The target is the DSP-PTPase phosphatase fused to NAD+ Kinase domain-containing protein from Pseudomonadota.

Target sequence: MSTSLSTYLCTAFLGLSTALCTSLSTHAYAQNTQNAQNIDAPNVVPITAQLTTSGQPTAKALESLSAQGYEAVIYLAPPHVSDAVREENIIVGRQNMLFVNIPIVFNKPAVSDYETFAAILQGLGNKKVLVHCQVNMRASTMVFLYRVVVGKEDPSIAYESVSKVWTPSGPWKQLMLDVLQKHKISFEPY

Starting antibody Fv, each chain numbered sequentially: VH: QVQLVQSGAEVKKPGASVKVSCKASGYTFTDYAIHWVRQAPGQGLEWMGYINPDNGETSYHQNFKDRVTMTRDTSISTAYMELSRLRSDDTAVYYCARNDLITSIPDWFDIWGQGTTVTVSS VL: DIVMSQSPSSLSASVGDRVTITCKSSQSLSGEKLGNTRLAWYQQKPGKSPKLLIYWAKRLHSGVPDRFSGSGSGTDFTLTISSLQPEDFATYYCQQTLVGVTFGQGTKLEIK

Predicted complex (target, then binder):
Amino acid sequence: MSTSLSTYLCTAFLGLSTALCTSLSTHAYAQNTQNAQNIDAPNVVPITAQLTTSGQPTAKALESLSAQGYEAVIYLAPPHVSDAVREENIIVGRQNMLFVNIPIVFNKPAVSDYETFAAILQGLGNKKVLVHCQVNMRASTMVFLYRVVVGKEDPSIAYESVSKVWTPSGPWKQLMLDVLQKHKISFEPY
Amino acid sequence: QVQLVQSGAEVKKPGASVKVSCKASGYTFTDYAIHWVRQAPGQGLEWMGYINPDNGETSYHQNFKDRVTMTRDTSISTAYMELSRLRSDDTAVYYCARNDLITSIPDWFDIWGQGTTVTVSS
Amino acid sequence: DIVMSQSPSSLSASVGDRVTITCKSSQSLSGEKLGNTRLAWYQQKPGKSPKLLIYWAKRLHSGVPDRFSGSGSGTDFTLTISSLQPEDFATYYCQQTLVGVTFGQGTKLEIK
């Protein structure tokens, strides 16, 4: 309160600096939020500007992916599950995007499924990728493992994108423990 | 093409039993549960129970638990529903329907059989 | 059992009309973190088996025209046909799968 006279000059400088920092922060936040809201799918989780996880997008949502800058889709469910979009590979491929299916039966995930997923995602480099399954249980978990193992991210921070979706249990918790142990990473999923 | 084909119509007397078959084709039989749903004339849908064809486990609605038996033969991709001690109010169309066992959340029936009419009359 | 109550029991409408059918459950069908609701809608034409229209309360099954939509959460759900077509003459059922399986009693849609 009483800093107003002695801070008039400081306020002018702080005001300019604050406006610039606020403008940059608001701009980045708005872009990130806008990207997440453009996919009609269950449990959409934006990870970075280049990486989003979700459940099964609608056919209409899939048709708009290239317009949103997506360059690849990695689909982690078997293609005959009840909520699958039958022609997803055609819809995505027509947009000059890469489509990959790694069909993981939900109750039988394997370390080799993760290794295949990680190799494909790493090979995509800086491309904008959607990783999805039915409800984001498979996708959130695989992307977490990739971020920690390949990306060297702090597991406790990266895990937030999983815990927004579910608490992995059974064979999925075991998969996480096996992959983390193989790569000598200490973390207990909760 | 994915389909469920049921056995033909049956006419039974009260006290008898009926066994309806449901043959699956175009998909991996053990990846989907088979549910049985019936519909009496002019009435709505009534769920009877299901079988997991992979391990043979069943769950029956309480109204049918003491009279229904659900089985399967994986070598011919066929499920069966047997209802014993038939009464006239068991007259209905009996449907089989599948739901996904390989999904993280098995919720709905995407494919139904054509229905089997069972008539119980003296 | 979770009781599923549909209204109206029957409805007459003309081609091009907007039609709304409601379904109420005796307890909440909402999923926790996943946001999926254990509610589906089926269409059944006379002499035919039911056909899946909508799952998780709001999502269109593959091949279903986009004039069909679902809405609602918790205990109150709605099926809407935005512009009724002659082929939409049928009985419509809601279904819950949270605890066992229960269907609503049905809504018969007749075209004037």
């Amino acid at each position: 309160m009483s800093t107003s006279l002695s801070t008039y000059l400081c306020t002018a400088f702080l005001g300019l600096s604050t406006a610039l920092c606020t403008s940059l922060s608001t701009h980045a936040y708005a872009q990130n939020t806008q990207n997440a809201q453009n996919i009609d799918a269950p449990n959409v989780v934006p990870i970075t500007a280049q990486l989003t996880t979700s459940g099964q997008p609608t056919a209409k949502a899939l048709e708009s992916l290239s317009a949103q800058g997506y360059e690849a889709v990695i689909y982690l469910a078997p293609p005959h599950v009840s909520d699958a979009v039958r022609e997803e590979n055609i819809i995505v491929g027509r947009q000059n995007m890469l489509f990959v299916n790694i069909p993981i039966v939900f109750n039988k995930p394997a370390v080799s499924d993760y290794e295949t997923f990680a190799a494909i995602l790493q090979g995509l480099g800086n491309k904008k990728v959607l990783v999805h399954c039915q409800v984001n249980m498979r996708a959130s978990t695989m992307v977490f493992l990739y971020r920690v193992v390949v990306g060297k991210e702090d597991p406790s921070i990266a895990y937030e994108s999983v815990s927004k979706v579910w608490t992995p249990s059974g064979p999925w918790k075991q998969l996480m423990l096996d992959v983390l142990q193989k790569h000598k990473i200490s973390f207990e999923p909760y | 093409q994915v389909q469920l084909v049921q056995s033909g119509a049956e006419v039974k007397k009260p006290g008898a039993s009926v066994k309806v078959s449901c043959k699956a084709s175009g998909y991996t039989f053990t990846d989907y549960a088979i549910h049985w749903v019936r519909q009496a004339p002019g009435q709505g849908l009534e769920w009877m129970g299901y079988i997991n064809p992979d391990n043979g486990e069943t769950s029956y609605h309480q109204n049918f638990k003491d009279r229904v038996t659900m089985t399967r033969d994986t070598s011919i991709s066929t499920a069966y529903m047997e209802l014993s001690r038939l009464r006239s109010d068991d007259t209905a169309v009996y449907y089989c329907a599948r739901n996904d066992l390989i999904t993280s959340i098995p919720d709905w029936f995407d494919i139904w059989g054509q229905g089997t009419t069972v008539t119980v009359s003296s | 059992d979770i009781v599923m109550s549909q209204s109206p029991s029957s409805l007459s409408a003309s081609v091009g009309d907007r039609v709304t059918i409601t379904c109420k459950s005796s307890q909440s069908l909402s999923g926790e973190k996943l946001g999926n609701t254990r509610l589906a809608w089926y269409q059944q034409k006379p002499g035919k088996s039911p056909k899946l229209l909508i799952y998780w309360a709001k999502r269109l099954h593959s091949g279903v025209p986009d004039r069909f939509s679902g809405s609602g959460s918790g205990t109150d759900f709605t099926l809407t046909i935005s512009s009724l077509q002659p082929e939409d003459f049928a009985t419509y059922y809601c279904q819950q799968t949270l605890v066992g399986v229960t269907f609503g009693q049905g809504t018969k849609l007749e075209i004037k």

All structures and binding outcomes here are computational predictions, and none has been measured.

## Trial 1: light-chain N36L/K58S

The light-chain N36L/K58S variant, set against the starting design, is a stronger predicted binder and becomes the running best. In CDR-L1, N36 has no stable partner, whereas leucine rests against target V135. Position 58, in CDR-L2, stays unengaged, and a hydrogen bond to target Q134 passes from heavy-chain T103 to heavy-chain D100. The new hydrophobic contact plausibly helps, though neither mutation is tested alone.

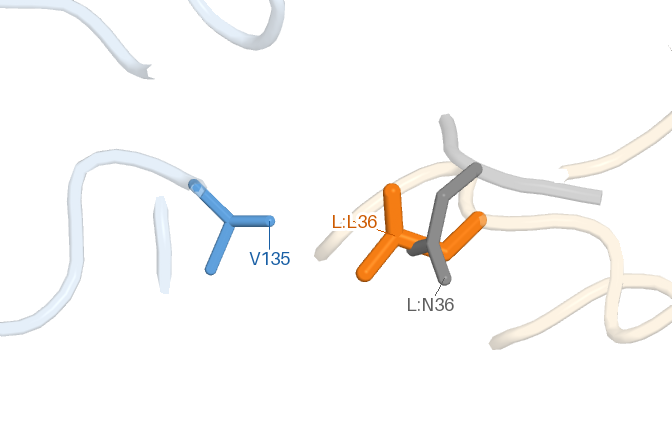
Light-chain N36L beside target V135, with the old side chain gray, the new one orange and the target blue. Only one of the repeated predictions is pictured each time, with dashes for its possible hydrogen bonds; the description keeps to bonds found in a majority of the models.

## Trial 2: light-chain L34F

Light-chain L34F, placed in the running best, seems highly unfavorable to predicted binding and is dropped. This CDR-L1 leucine nestles against target M137 and V165. The variant cannot be placed reliably, but a larger, rigid ring may fit that hydrophobic patch poorly.

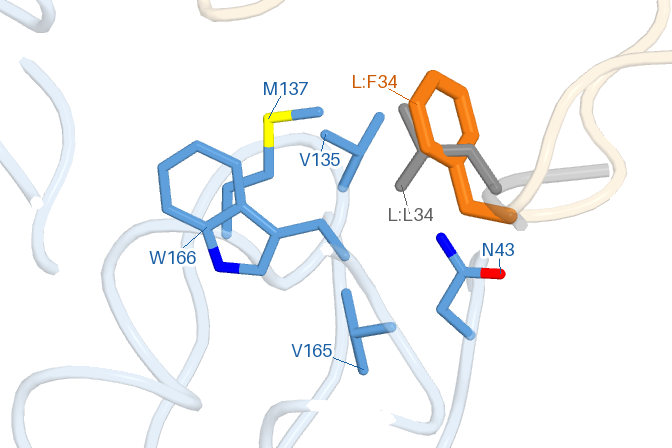
Light-chain L34F with target N43, V135, M137, V165 and W166.

## Trial 3: heavy-chain D100N

With heavy-chain D100N, the binder is expected to bind less tightly, so aspartate stays. From CDR-H3, D100 hydrogen-bonds to target Q134 and to both backbone and side chain of target S82. Asparagine only grazes these residues and target V81. The carboxylate's hydrogen bonds apparently outweigh any repulsion from nearby target D83.

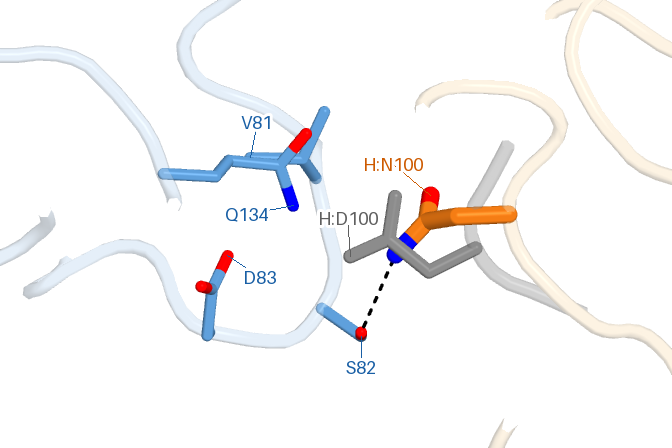
Heavy-chain D100N with target V81, S82, D83 and Q134.

## Trial 4: heavy-chain T103H/W108Q, light-chain K33N

For the binder carrying heavy-chain T103H/W108Q and light-chain K33N, modelled association is strongly disfavored relative to the running best, which stands. In CDR-H3, histidine preserves threonine's contact with target F106, while glutamine keeps the hydrogen bond to target S82 but loses tryptophan's packing there. In CDR-L1, K33N removes a hydrogen bond to target T167. Either loss could contribute.

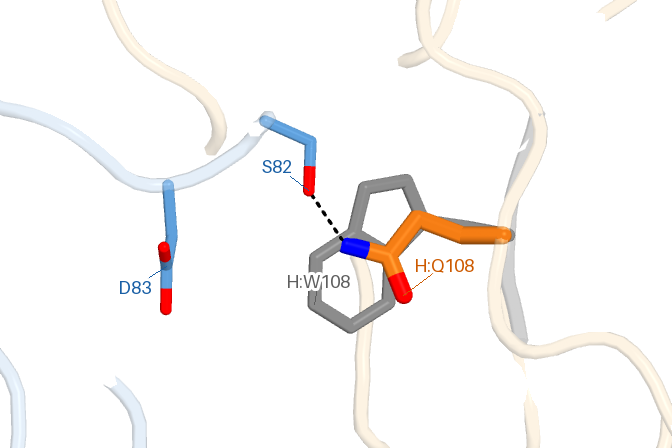
Heavy-chain W108Q with target S82 and D83.

## Trial 5: heavy-chain Y27H/I102N, light-chain R59I

Should heavy-chain Y27H/I102N and light-chain R59I be made, recognition is predicted to deteriorate sharply, so none is kept. Beforehand, Y27 in CDR-H1 has no lasting contact, I102 in CDR-H3 brushes target F106, Q134 and R138, and R59 in CDR-L2 lies against target P42. The variant's placement is too uncertain to reveal which change matters.

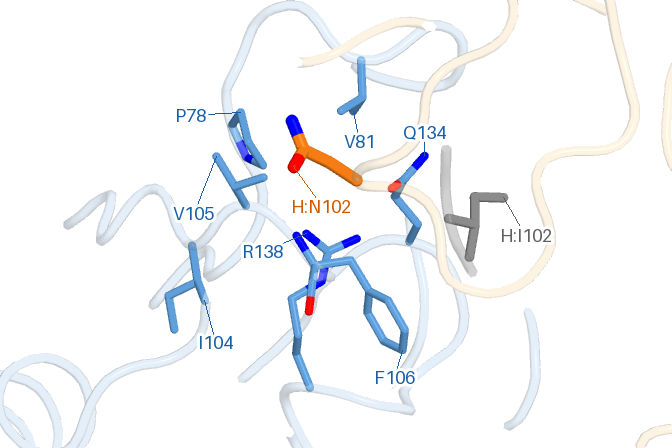
Heavy-chain I102N, laid onto the earlier design's pose, with target residues including F106, Q134 and R138.

## Trial 6: heavy-chain T103I, light-chain R59K

The computed outcome of heavy-chain T103I with light-chain R59K is a large loss of binding, and both are discarded. The original residues contact target F106 and P42 respectively, and no dependable pose emerges for their replacements. Lysine keeps the charge but lacks arginine's flat guanidinium group, while isoleucine adds bulk and removes a hydroxyl. Either might be responsible.

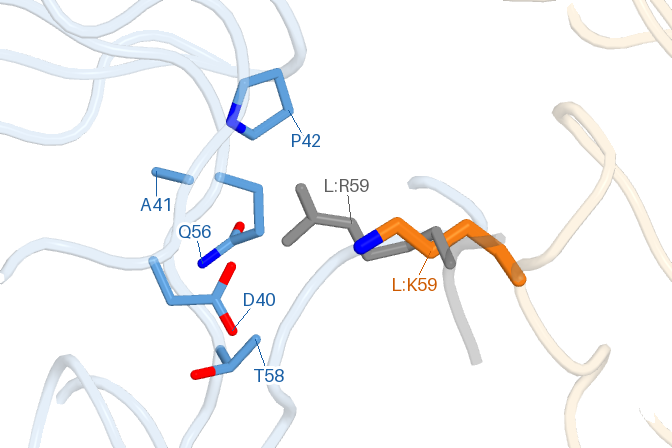
Light-chain R59K with target D40, A41, P42, Q56 and T58.

## Trial 7: heavy-chain T103D

The heavy-chain T103D variant is a stronger predicted binder than the running best and replaces it. Threonine sits against target F106, whereas aspartate only skims it. This lone mutation earns the credit, but the contacts do not explain the gain.

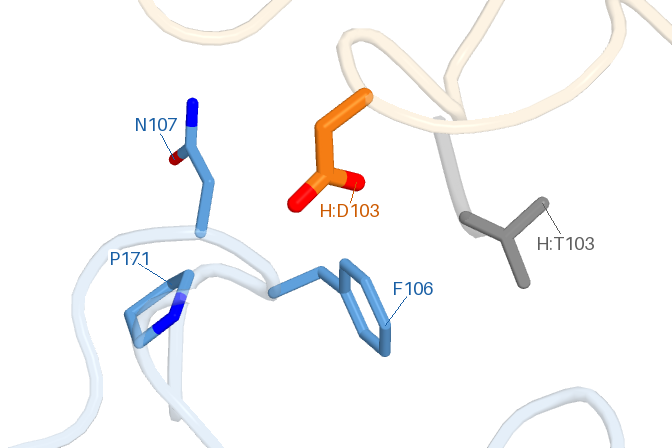
Heavy-chain T103D with target F106, N107 and P171, the old binder laid onto the new pose.

## Trial 8: heavy-chain D100N, light-chain L34N/G35E

It seems that heavy-chain D100N with light-chain L34N/G35E is very unfavorable to modelled binding, so the running best holds. Heavy-chain position 100 loses its hydrogen bonds to target S82 and Q134. Light-chain L34 meets target M137 and V165 and hydrogen-bonds through its backbone to target N43, while the polar asparagine makes only glancing contacts. Light-chain position 35 is unengaged either way. D100N was already unfavorable alone, and disturbing the hydrophobic patch probably adds to the cost.

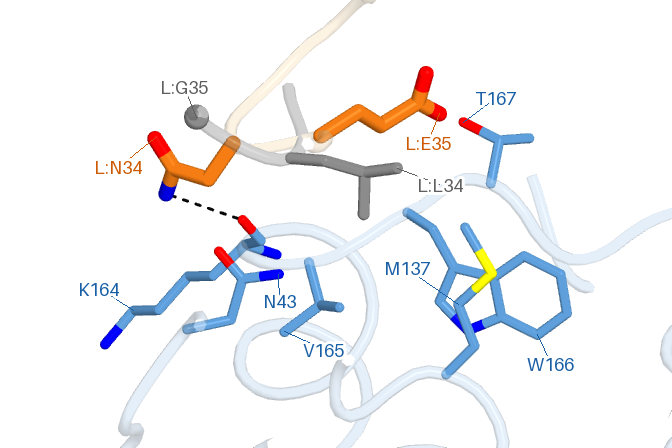
Light-chain L34N/G35E with target residues including N43, M137, K164 and V165.

## Trial 9: heavy-chain Y32I/D110Y, light-chain L34F

With heavy-chain Y32I/D110Y and light-chain L34F, the binder is expected to bind far less tightly, and the set is dropped. In the running best, Y32 in CDR-H1 leans on target H80 and hydrogen-bonds to its backbone, D110 in CDR-H3 touches target S82, and light-chain L34 holds its hydrophobic patch. The variant has no trustworthy pose. L34F could suffice to explain this, as in trial 2, so the heavy-chain mutations cannot be judged.

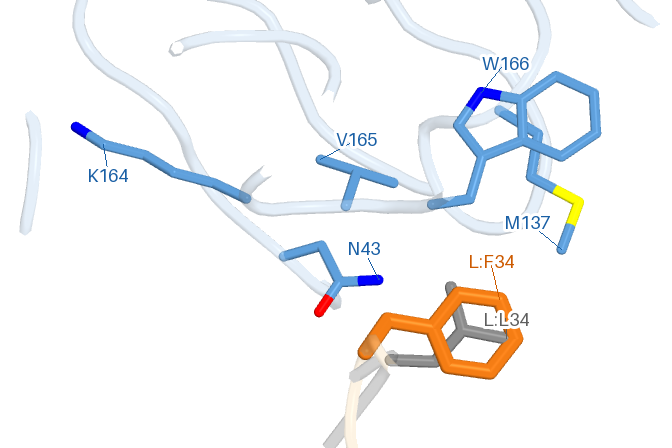
Light-chain L34F with target N43, M137, K164, V165 and W166.

## Trial 10: heavy-chain I105L/W108H, light-chain S30L

For the binder carrying heavy-chain I105L/W108H and light-chain S30L, predicted association is favored over the running best, and all three carry forward. Histidine retains tryptophan's hydrogen bond to target S82 without its packing. Position 105 in CDR-H3 and position 30 in CDR-L1 have no persistent contact before or after, leaving the gain unexplained. It does suggest that lost packing at heavy-chain 108 is not enough to account for trial 4.

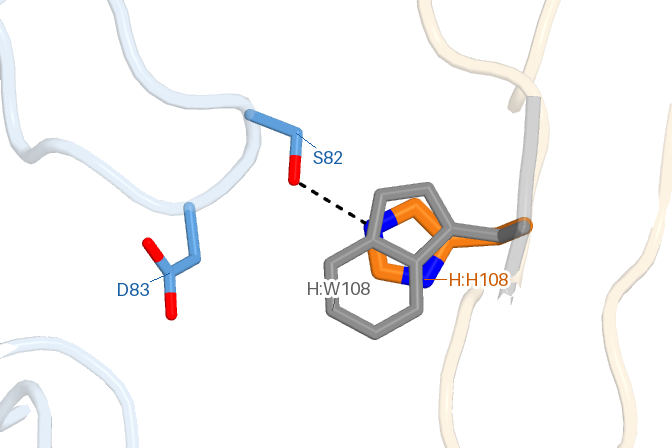
Heavy-chain W108H with target S82 and D83.

## Trial 11: heavy-chain P53T/D103T

Should heavy-chain P53T/D103T be made, recognition is expected to deteriorate, so the running best remains. Position 53, in CDR-H2, is unengaged with either residue, and position 103 grazes target M137 in both forms. Heavy-chain T30 even gains a hydrogen bond to target K108. The contacts offer no explanation, although the result fits with undoing trial 7.

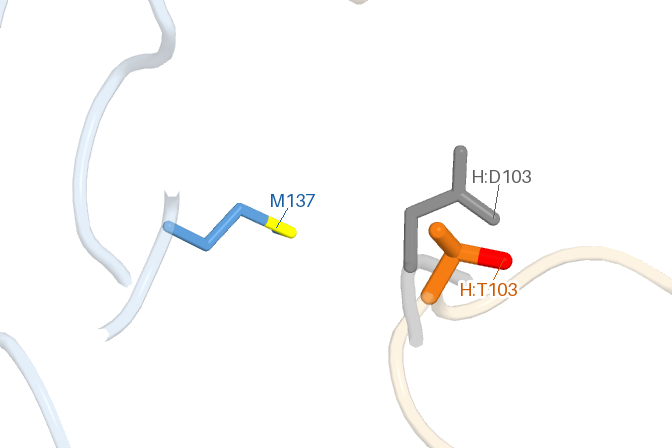
Heavy-chain D103T with target M137.

## Trial 12: heavy-chain N99S

The computed outcome of heavy-chain N99S is no real change in binding, and it is not adopted. Neither residue at this CDR-H3 position holds on to the target. Elsewhere, heavy-chain Y32 and H108 gain packing against target V81 and S82 respectively, as does light-chain W56 against target D83, while heavy-chain I102 loses it with target Q134. Added contacts need not mean better predicted binding.

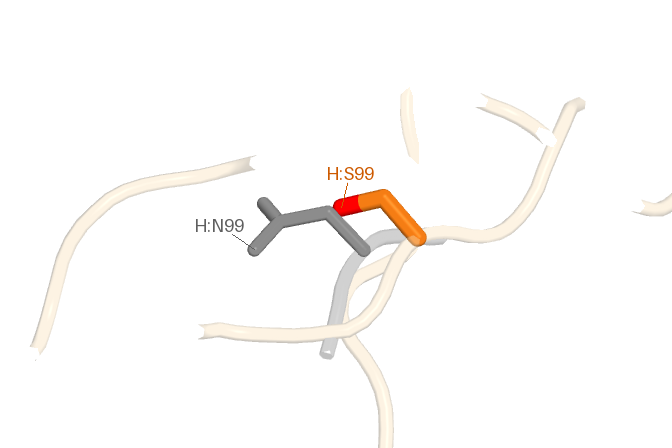
Heavy-chain N99S, with no target residue near enough to draw.

## Trial 13: heavy-chain D103T, light-chain L98Y

The variant with heavy-chain D103T and light-chain L98Y is a weaker predicted binder than the running best and is set aside. Threonine contacts target M137 more fully than aspartate does, and position 98 in CDR-L3 finds no steady partner either way. Losing the aspartate is a plausible cause, though the contacts do not show why.

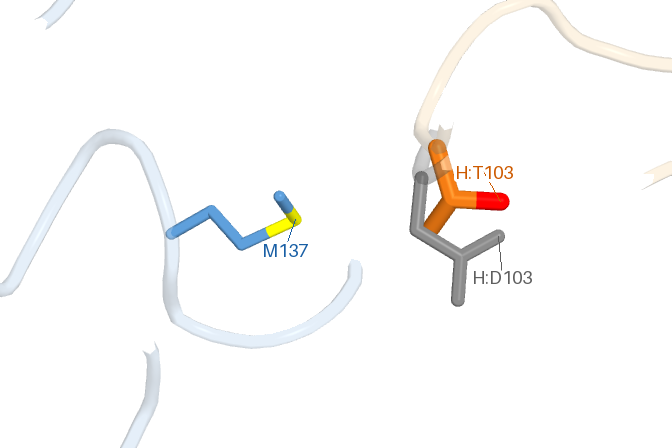
Heavy-chain D103T beside target M137.

## Trial 14: heavy-chain P53T/D103T, light-chain L98Y

Heavy-chain P53T/D103T with light-chain L98Y appears unfavorable to predicted binding and is not retained. Heavy-chain 103 still only brushes target M137, the other two positions remain unengaged, and light-chain K33 gains a hydrogen bond to target T167. Every return to threonine comes with other mutations, but together with trial 7 these results point to a preference for aspartate.

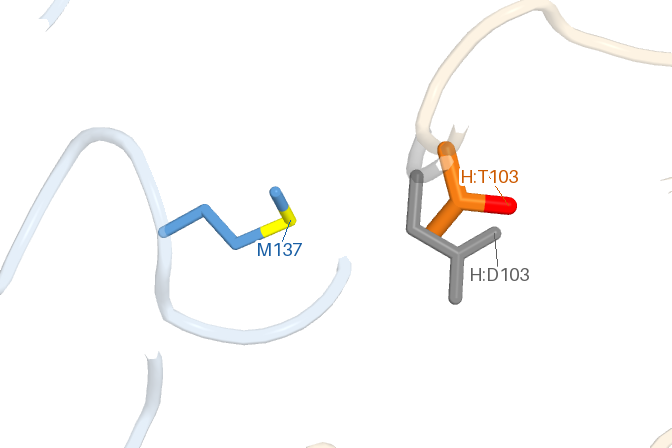
Heavy-chain D103T and target M137.

## The resulting design

The best design comes from trial 10 and carries heavy-chain T103D/I105L/W108H and light-chain S30L/N36L/K58S. It is predicted to bind far better than the start, with moderate confidence in the modelled interface.

Final sequence: VH: QVQLVQSGAEVKKPGASVKVSCKASGYTFTDYAIHWVRQAPGQGLEWMGYINPDNGETSYHQNFKDRVTMTRDTSISTAYMELSRLRSDDTAVYYCARNDLIDSLPDHFDIWGQGTTVTVSS VL: DIVMSQSPSSLSASVGDRVTITCKSSQSLLGEKLGLTRLAWYQQKPGKSPKLLIYWASRLHSGVPDRFSGSGSGTDFTLTISSLQPEDFATYYCQQTLVGVTFGQGTKLEIK

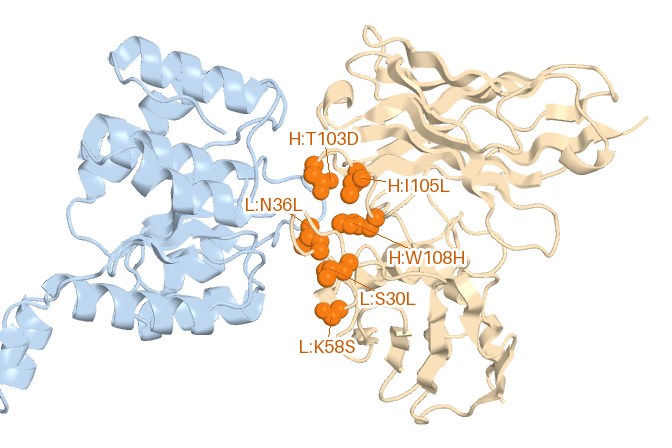
The whole final complex, with the target pale blue, the binder pale orange and side chains that differ from the start as orange spheres.

## What this target wants

The predictions favor a polar CDR-H3 grip on target S82 and Q134. Aspartate at heavy-chain 100 hydrogen-bonds to both, supported by heavy-chain H108 bonding to target S82 and heavy-chain I102 lying against target Q134 and V135. Aspartate is also preferred over threonine at heavy-chain 103, despite little direct contact.

On the light chain, the favored design offers leucine at 34 to target M137 and V165, tryptophan at 56 to target P42 and V135, and arginine at 59 for a salt bridge with target D40. Light-chain L36 belongs to a favorable pair of mutations, although its contact with target V135 is not evident in the final model.

The predictions argue most directly against phenylalanine at light-chain 34 and asparagine at heavy-chain 100. Replacing heavy-chain I102 or light-chain R59, or making light-chain 34 polar, also looks risky, but that evidence comes only from combined mutations.